Q: The target is a NUDIX hydrolase from Paenibacillus, possibly just one domain of it, with this sequence: MDNTQLLIRHNGISIYEEASGKVYYTKENHVSVVVLAKSGDQLLLIRQYRAAVDDYVIQLPGGGVGEEEDQESAARREMMEETGCTCGKLHYLGKLYPASWRCNEIAHVYYTG

The starting minibinder is: GDTTVLRAAVASFEEDDDDDLNRIVINVTLTVPNSDGEEVEVELRIRRRRFDDGTVVLSARRLNDPDDDVPFGFGYFAFDDD

In silico complex, binder last:
Amino acid sequence: MDNTQLLIRHNGISIYEEASGKVYYTKENHVSVVVLAKSGDQLLLIRQYRAAVDDYVIQLPGGGVGEEEDQESAARREMMEETGCTCGKLHYLGKLYPASWRCNEIAHVYYTG
Amino acid sequence: GDTTVLRAAVASFEEDDDDDLNRIVINVTLTVPNSDGEEVEVELRIRRRRFDDGTVVLSARRLNDPDDDVPFGFGYFAFDDD
């Protein structure tokens, strides 16, 4: 049985260390959405600076799901905020863990085309 | 923050016929600045697959010459170890 210790809690993030020495964190706001957004002959992507890697990354439009917001509403909101586009029908493509060895983040994937 | 939308030209789009969209493969081209600020063309293959056991993988792979130092989206793409 691994004993896990809380090391730090700050701003909704909690960092833990397992007996093995592995470190992971949990976020209170850990659920997000991402959208495969095909618009005519174009796929909408975003380019965003990420301080953690000190670099720009190319990724799918998306973001965190608000506390009282359902996932599909979050997908439509993030699409408008990031790309300026409204979405027709959104097809749910499933759930994935972007980095399960490191944190509890969950991403729900949607498609519109 | 400092987010820019990219409208990547779809070179090909493939999906399964069924209602589940078990397999989506999209090849796109887009133009992005490299680390020196020069615009370069990037070809990507974005793939979403659902396997029979319900497992889902979402991945992206650069298709053209990797000599350019261009950032590749990592955060919301599922990591495929294989």

Where do they meet?

A: The binder's first strand pairs with target residues D41 to R47 through backbone hydrogen bonds. Other binder strands and loops cover a largely hydrophobic surface including target I58, L60, L93, L96 and V109. All structures and outcomes here are computed predictions, with nothing measured in an assay.

Q: The starting design is the first incumbent, or best design so far. What happens with binder changes T3D and V5Y?

A: The modelled interface holds level, so the incumbent stays. D3 keeps the hydrogen bond to target Q48 but leaves I46. Y5 trades target T83 for L44, I46 and a hydrogen bond to E82. Losses elsewhere may offset those gains.

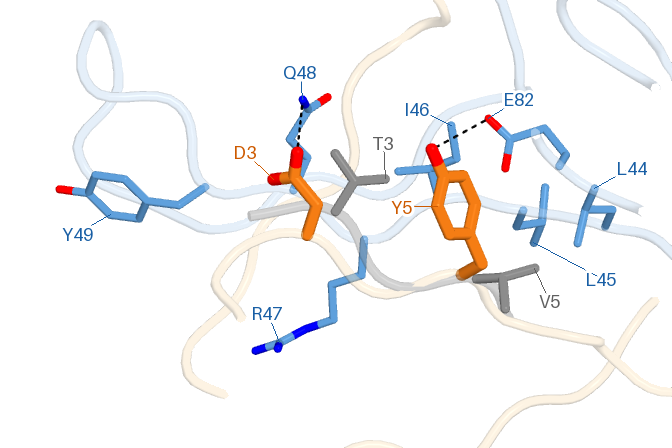
V5Y and T3D near target L44, I46, Q48 and E82, with old side chains gray, new ones orange and target residues blue. These views use one predicted model apiece and draw its polar contacts as dashes; the discussion ignores those that don't recur across predictions.

Q: And R7I?

A: Predicted binding is about the same. Isoleucine still touches target Q42 but loses arginine's hydrogen bond to it and the contact with L44, so both seem dispensable.

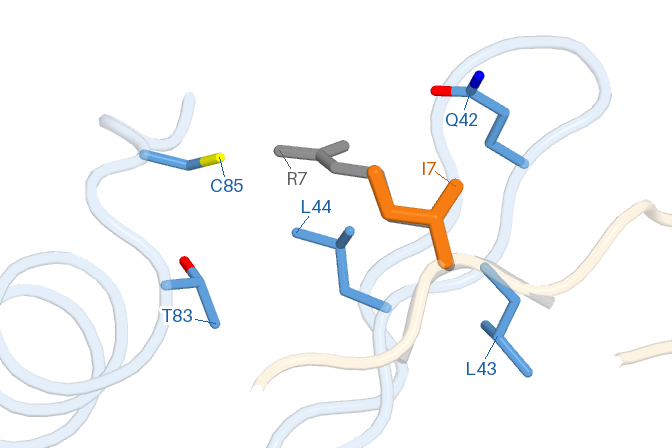
R7I near target Q42 and L44.

Q: What about P71K?

A: The modelled interface improves, making this variant the incumbent. In this binder loop, proline only grazes target D55 and Y56. Lysine forms a salt bridge with D55, lies against V53 and makes a backbone hydrogen bond with I58. Binder S35 also gains a hydrogen bond to target D55. Lysine's positive charge and the backbone NH that proline lacks could both help.

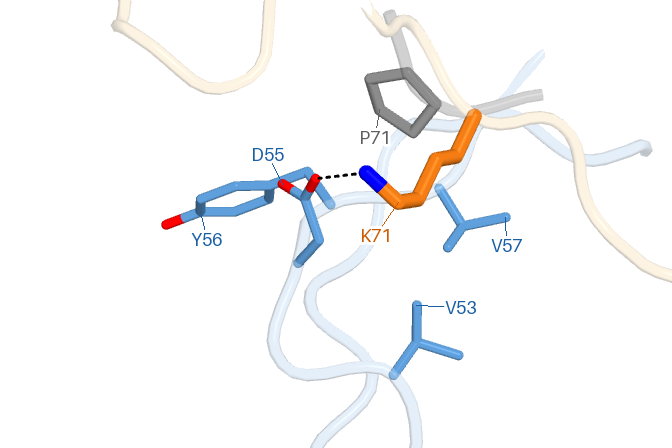
P71K near target V53, D55 and Y56.

Q: How do V10I, L30F, F77M and D81P fare together?

A: This variant is expected to be a stronger binder, and all four changes carry forward. I10 keeps the backbone bond to target D41 and also reaches K38. On the second strand, F30 rests against target L45 and I58, which leucine hardly reached. Binder positions 77 and 81 have no lasting target contact before or after. Fuller hydrophobic packing is a plausible cause, but no change is isolated.

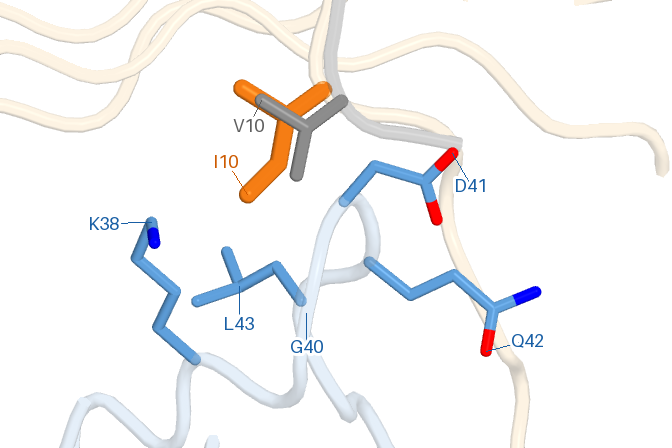
V10I near target K38, D41 and Q42.

Q: What does F74W do?

A: It leaves the modelled interface about as good. Phenylalanine in this loop touches target I58, Q59 and L60, while tryptophan keeps only L60. The larger ring brings no advantage, and the incumbent stays.

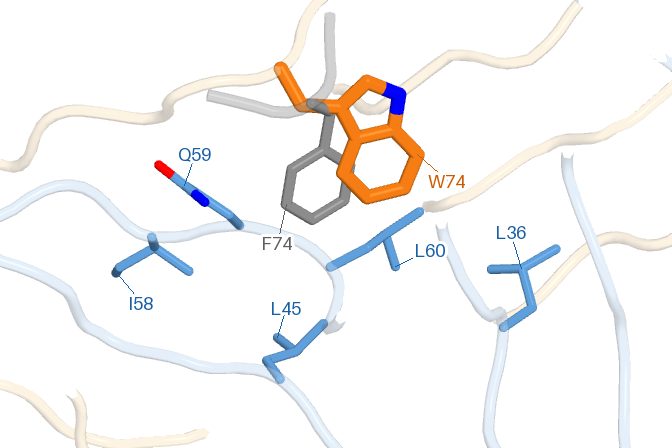
F74W near target I58, Q59 and L60.

Q: And D20G with F74Y?

A: Expected binding hardly moves. G20 brushes target L93, where aspartate had no stable contact, and Y74 loses its hold on the target. Binder D2 gains a backbone bond to target Y49. The F74 contacts appear to be replaceable.

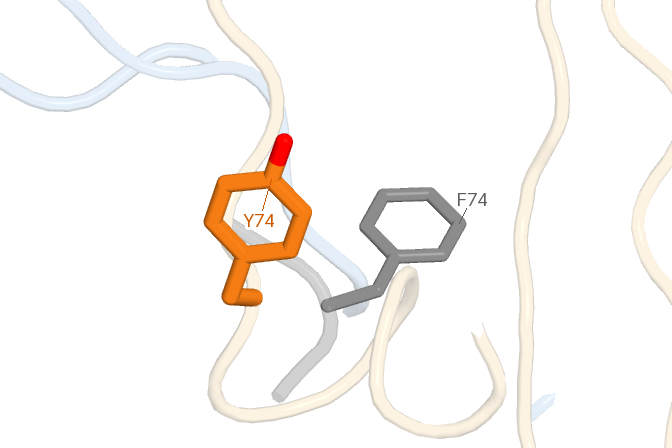
F74Y, with the old binder laid onto the new pose and no target residue near enough to draw.

Q: What comes of A9L?

A: The modelled interface is essentially unchanged. Leucine leans on target D41, which alanine only skims, but a hydrophobic side chain probably gains little beside a carboxylate.

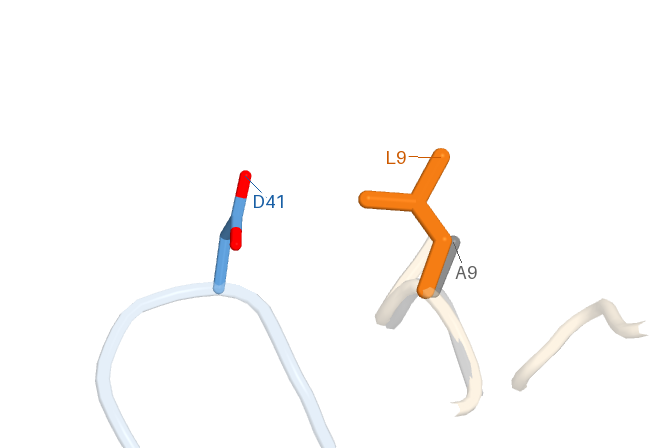
A9L beside target D41.

Q: How about V5L with A8T?

A: The modelled interface deteriorates, so both are dropped. L5 adds target L44 to its contact with T83, and T8 adds a hydrogen bond to the target L43 backbone. However, the pose shifts: binder I26 and V28 leave target L43, and binder I24 leaves Y111. The rearrangement may cost more than the new contacts return, and either change could cause it.

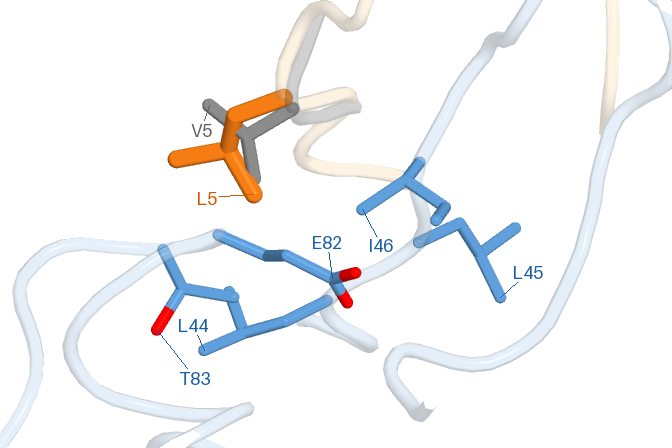
V5L near target L44 and T83.

Q: What about R7K?

A: It makes no real difference to predicted binding. Lysine lies along target Q42 and L44 as arginine does, with similar charge and reach.

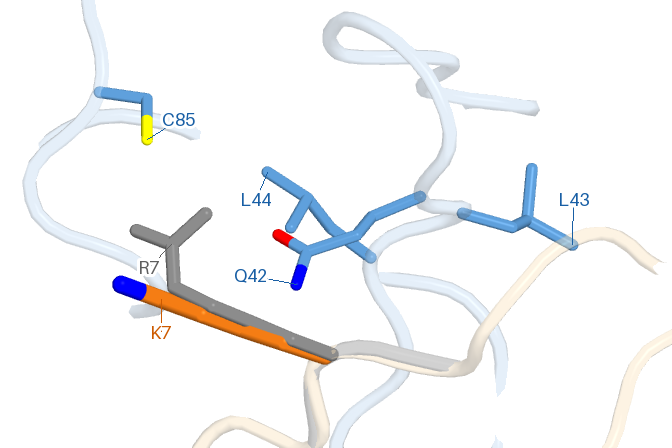
R7K near target Q42 and L44.

Q: And D2W with I10H?

A: This variant is expected to be a much weaker binder. Near the binder's N-terminus, W2 makes a backbone bond with target Y49, which aspartate only grazed. H10 loses isoleucine's packing against target K38, D41 and Q42, and the backbone bond to D41 passes to binder A11. Binder F13 also leaves target Y111. This suggests the strand pairing has slipped.

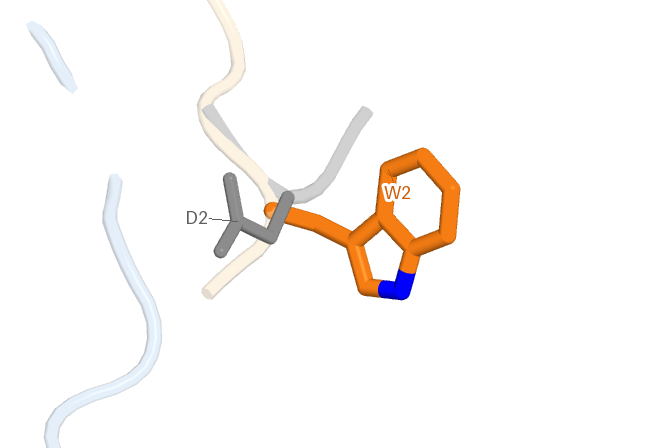
D2W, with no target residue near enough to draw.

Q: What follows from L6F and F13Y?

A: The modelled interface neither gains nor loses much, and the incumbent stands. F6 keeps leucine's backbone bond to target L45 and its packing with L45, R47 and I58, adding I46. Y13 stays against target K38 and Y111 and adds a hydrogen bond to Y111. Both changes preserve the existing contacts, which may explain the tolerance.

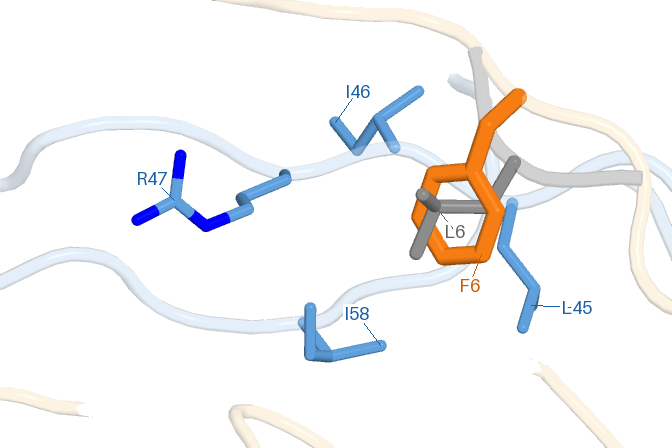
L6F near target L45, I46, R47 and I58.

Q: What about R7I with I24L?

A: A weaker binder is expected. I7 again loses target L44. On the second strand, isoleucine 24 sits against target L93 and Y111, whereas leucine only skims L36 and L93. Since R7I alone was neutral on the starting design, I24L is the likelier cause, perhaps because its different branching fits this patch poorly.

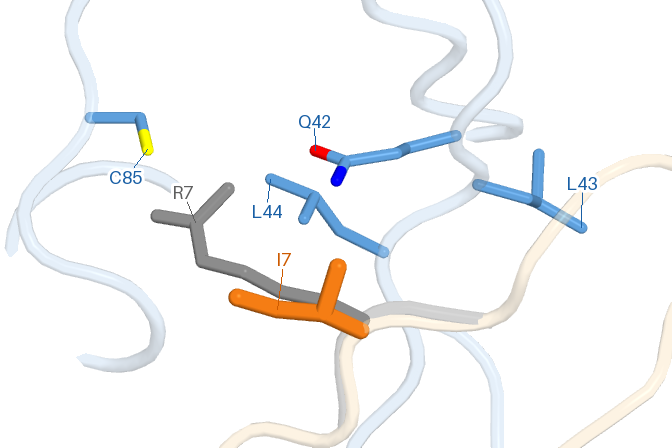
R7I near target Q42, L43 and L44.

Q: And E15W?

A: Predicted binding stays level. Glutamate hardly reaches target Y111, while tryptophan settles against H91 and Y111. The contacts don't explain why this brings no gain.

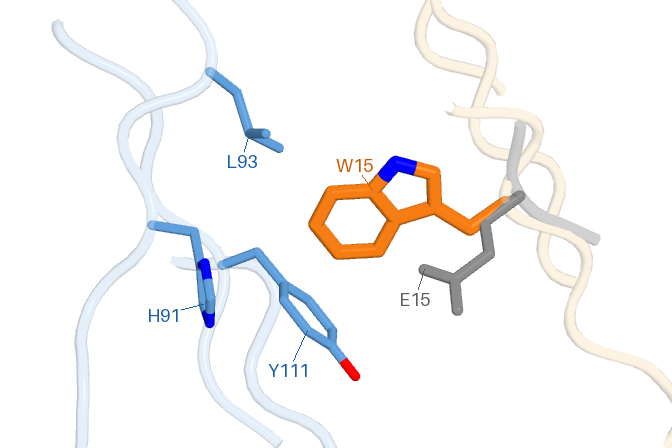
E15W near target H91 and Y111.

Q: How does T3D with I10H turn out?

A: The modelled interface deteriorates sharply. D3 keeps the hydrogen bond to target Q48 and gives up I46. H10 again loses its packing, binder A11 takes over the bond to target D41, and binder F13 leaves Y111. Two large losses now share I10H, while T3D was tolerated alongside V5Y, so histidine is the probable cause.

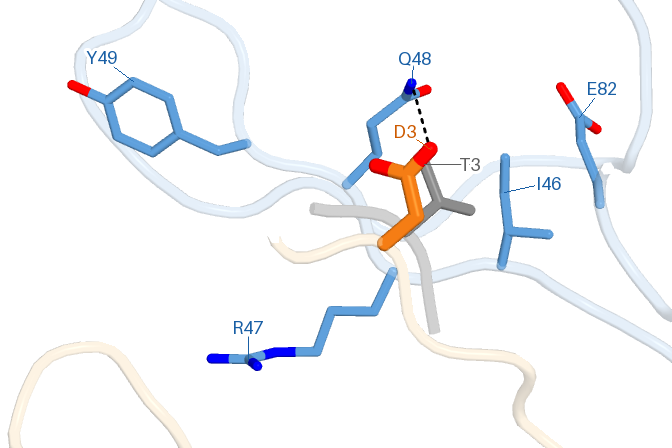
T3D near target I46 and Q48.

Q: What about F30L, L58I, K71P and F72Y?

A: Together they are expected to make a weaker binder. L30 loosens from target L45 and I58, and P71 forfeits the salt bridge to target D55 and the backbone bond to I58. Binder position 58, on the fourth strand, trades target L96 for L60. Y72 adds target Y56 and a hydrogen bond to R47. Undoing two previously adopted changes plausibly outweighs those additions.

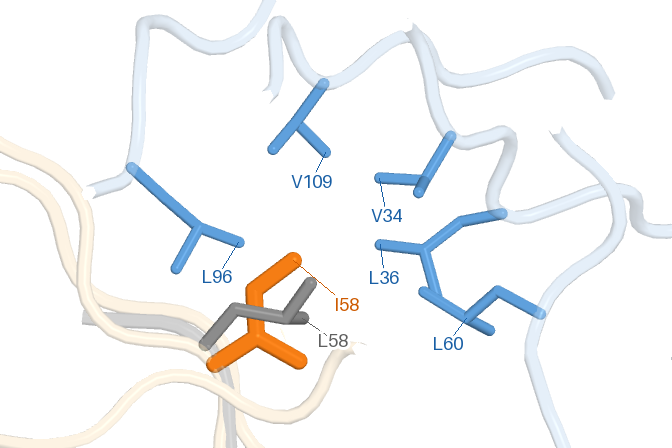
L58I near target L60, L96 and V109.

Q: And R48A with F72L?

A: The modelled interface improves, and this variant becomes the incumbent. On the third strand, A48 gives up arginine's packing against target L93 and its hydrogen bond to that backbone, but binder R50 takes over both. L72 touches target I58 as phenylalanine did. Removing a long charged side chain near target L36 and L93 may ease the fit, though the contacts don't settle which change helps.

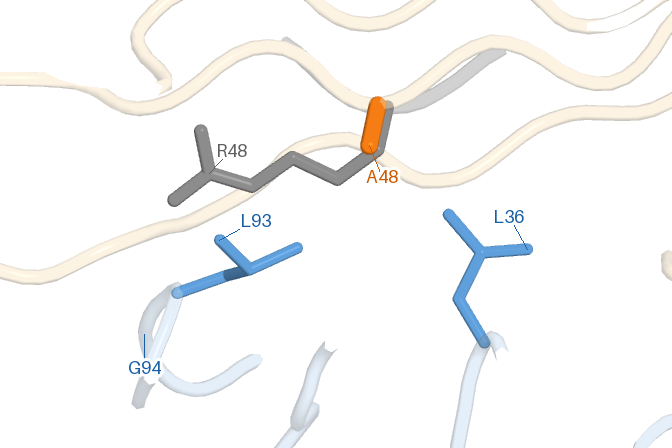
R48A near target L36, L93 and G94.

Q: What happens with I10K, V56W, L58M and G73N?

A: The modelled interface deteriorates, so the incumbent stays. K10 loses isoleucine's packing, and the backbone bond to target D41 again moves to binder A11. Valine 56 touches target L93 through L96 and V109, with a backbone bond to K95, but tryptophan keeps only L93. M58 trades target L60 for L93 and L96, while N73 keeps the backbone bond to target I58 and adds V57. Disrupted pairing at binder positions 10 and 56 is a likely explanation.

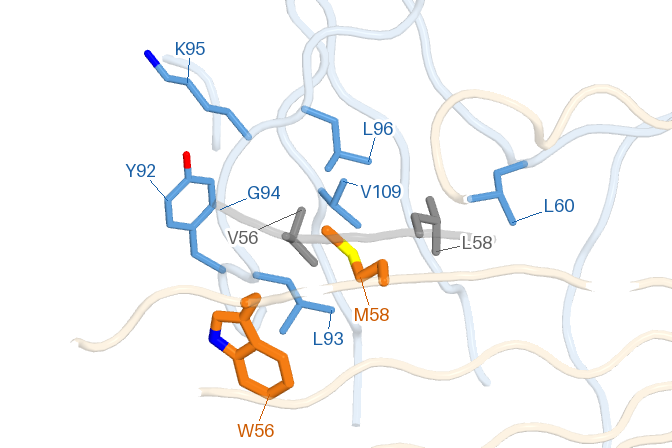
V56W and L58M near target L60, L93, K95, L96 and V109.

Q: Which design is best overall?

A: The one carrying V10I, L30F, R48A, P71K, F72L, F77M and D81P. It is expected to be a much stronger binder than the start, and its interface is predicted with confidence: GDTTVLRAAIASFEEDDDDDLNRIVINVTFTVPNSDGEEVEVELRIRARRFDDGTVVLSARRLNDPDDDVKLGFGYMAFDPD

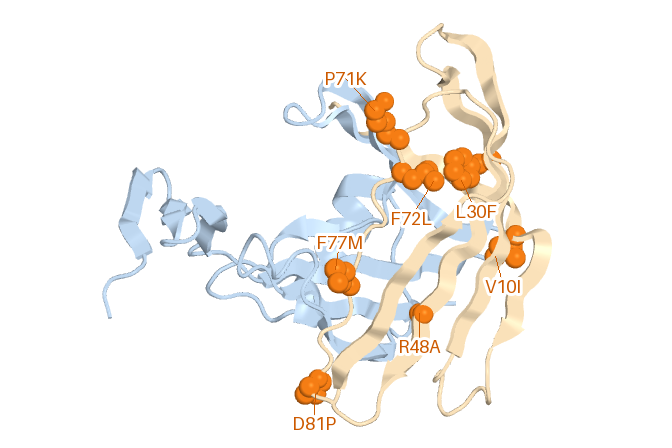
The whole final complex, with the target pale blue, the binder pale orange and side chains that differ from the start as orange spheres.

Q: So what does this target want from a binder?

A: The predictions favor a strand paired with target D41 to R47, with isoleucine or valine at binder position 10 holding the register. Hydrophobic binder residues at 6, 13, 24, 30, 56 and 58 cover the neighboring surface, with F30 against target L45 and I58, I24 against L93 and Y111, and compact V56 beside K95. They also favor lysine at binder position 71, facing target D55, the only change to help on its own. Small A48 and aliphatic L72 are favored as a pair.

Variants with histidine or lysine at binder position 10, leucine at 24, tryptophan at 56, a return to proline at 71, or V5L with A8T are disfavored, though each comes with other changes. Binder positions 7, 9, 15 and 74 tolerate substitution without predicted gain, so extra contact alone is a poor guide. Preserving the backbone pairing and the hydrophobic fit appears to matter more.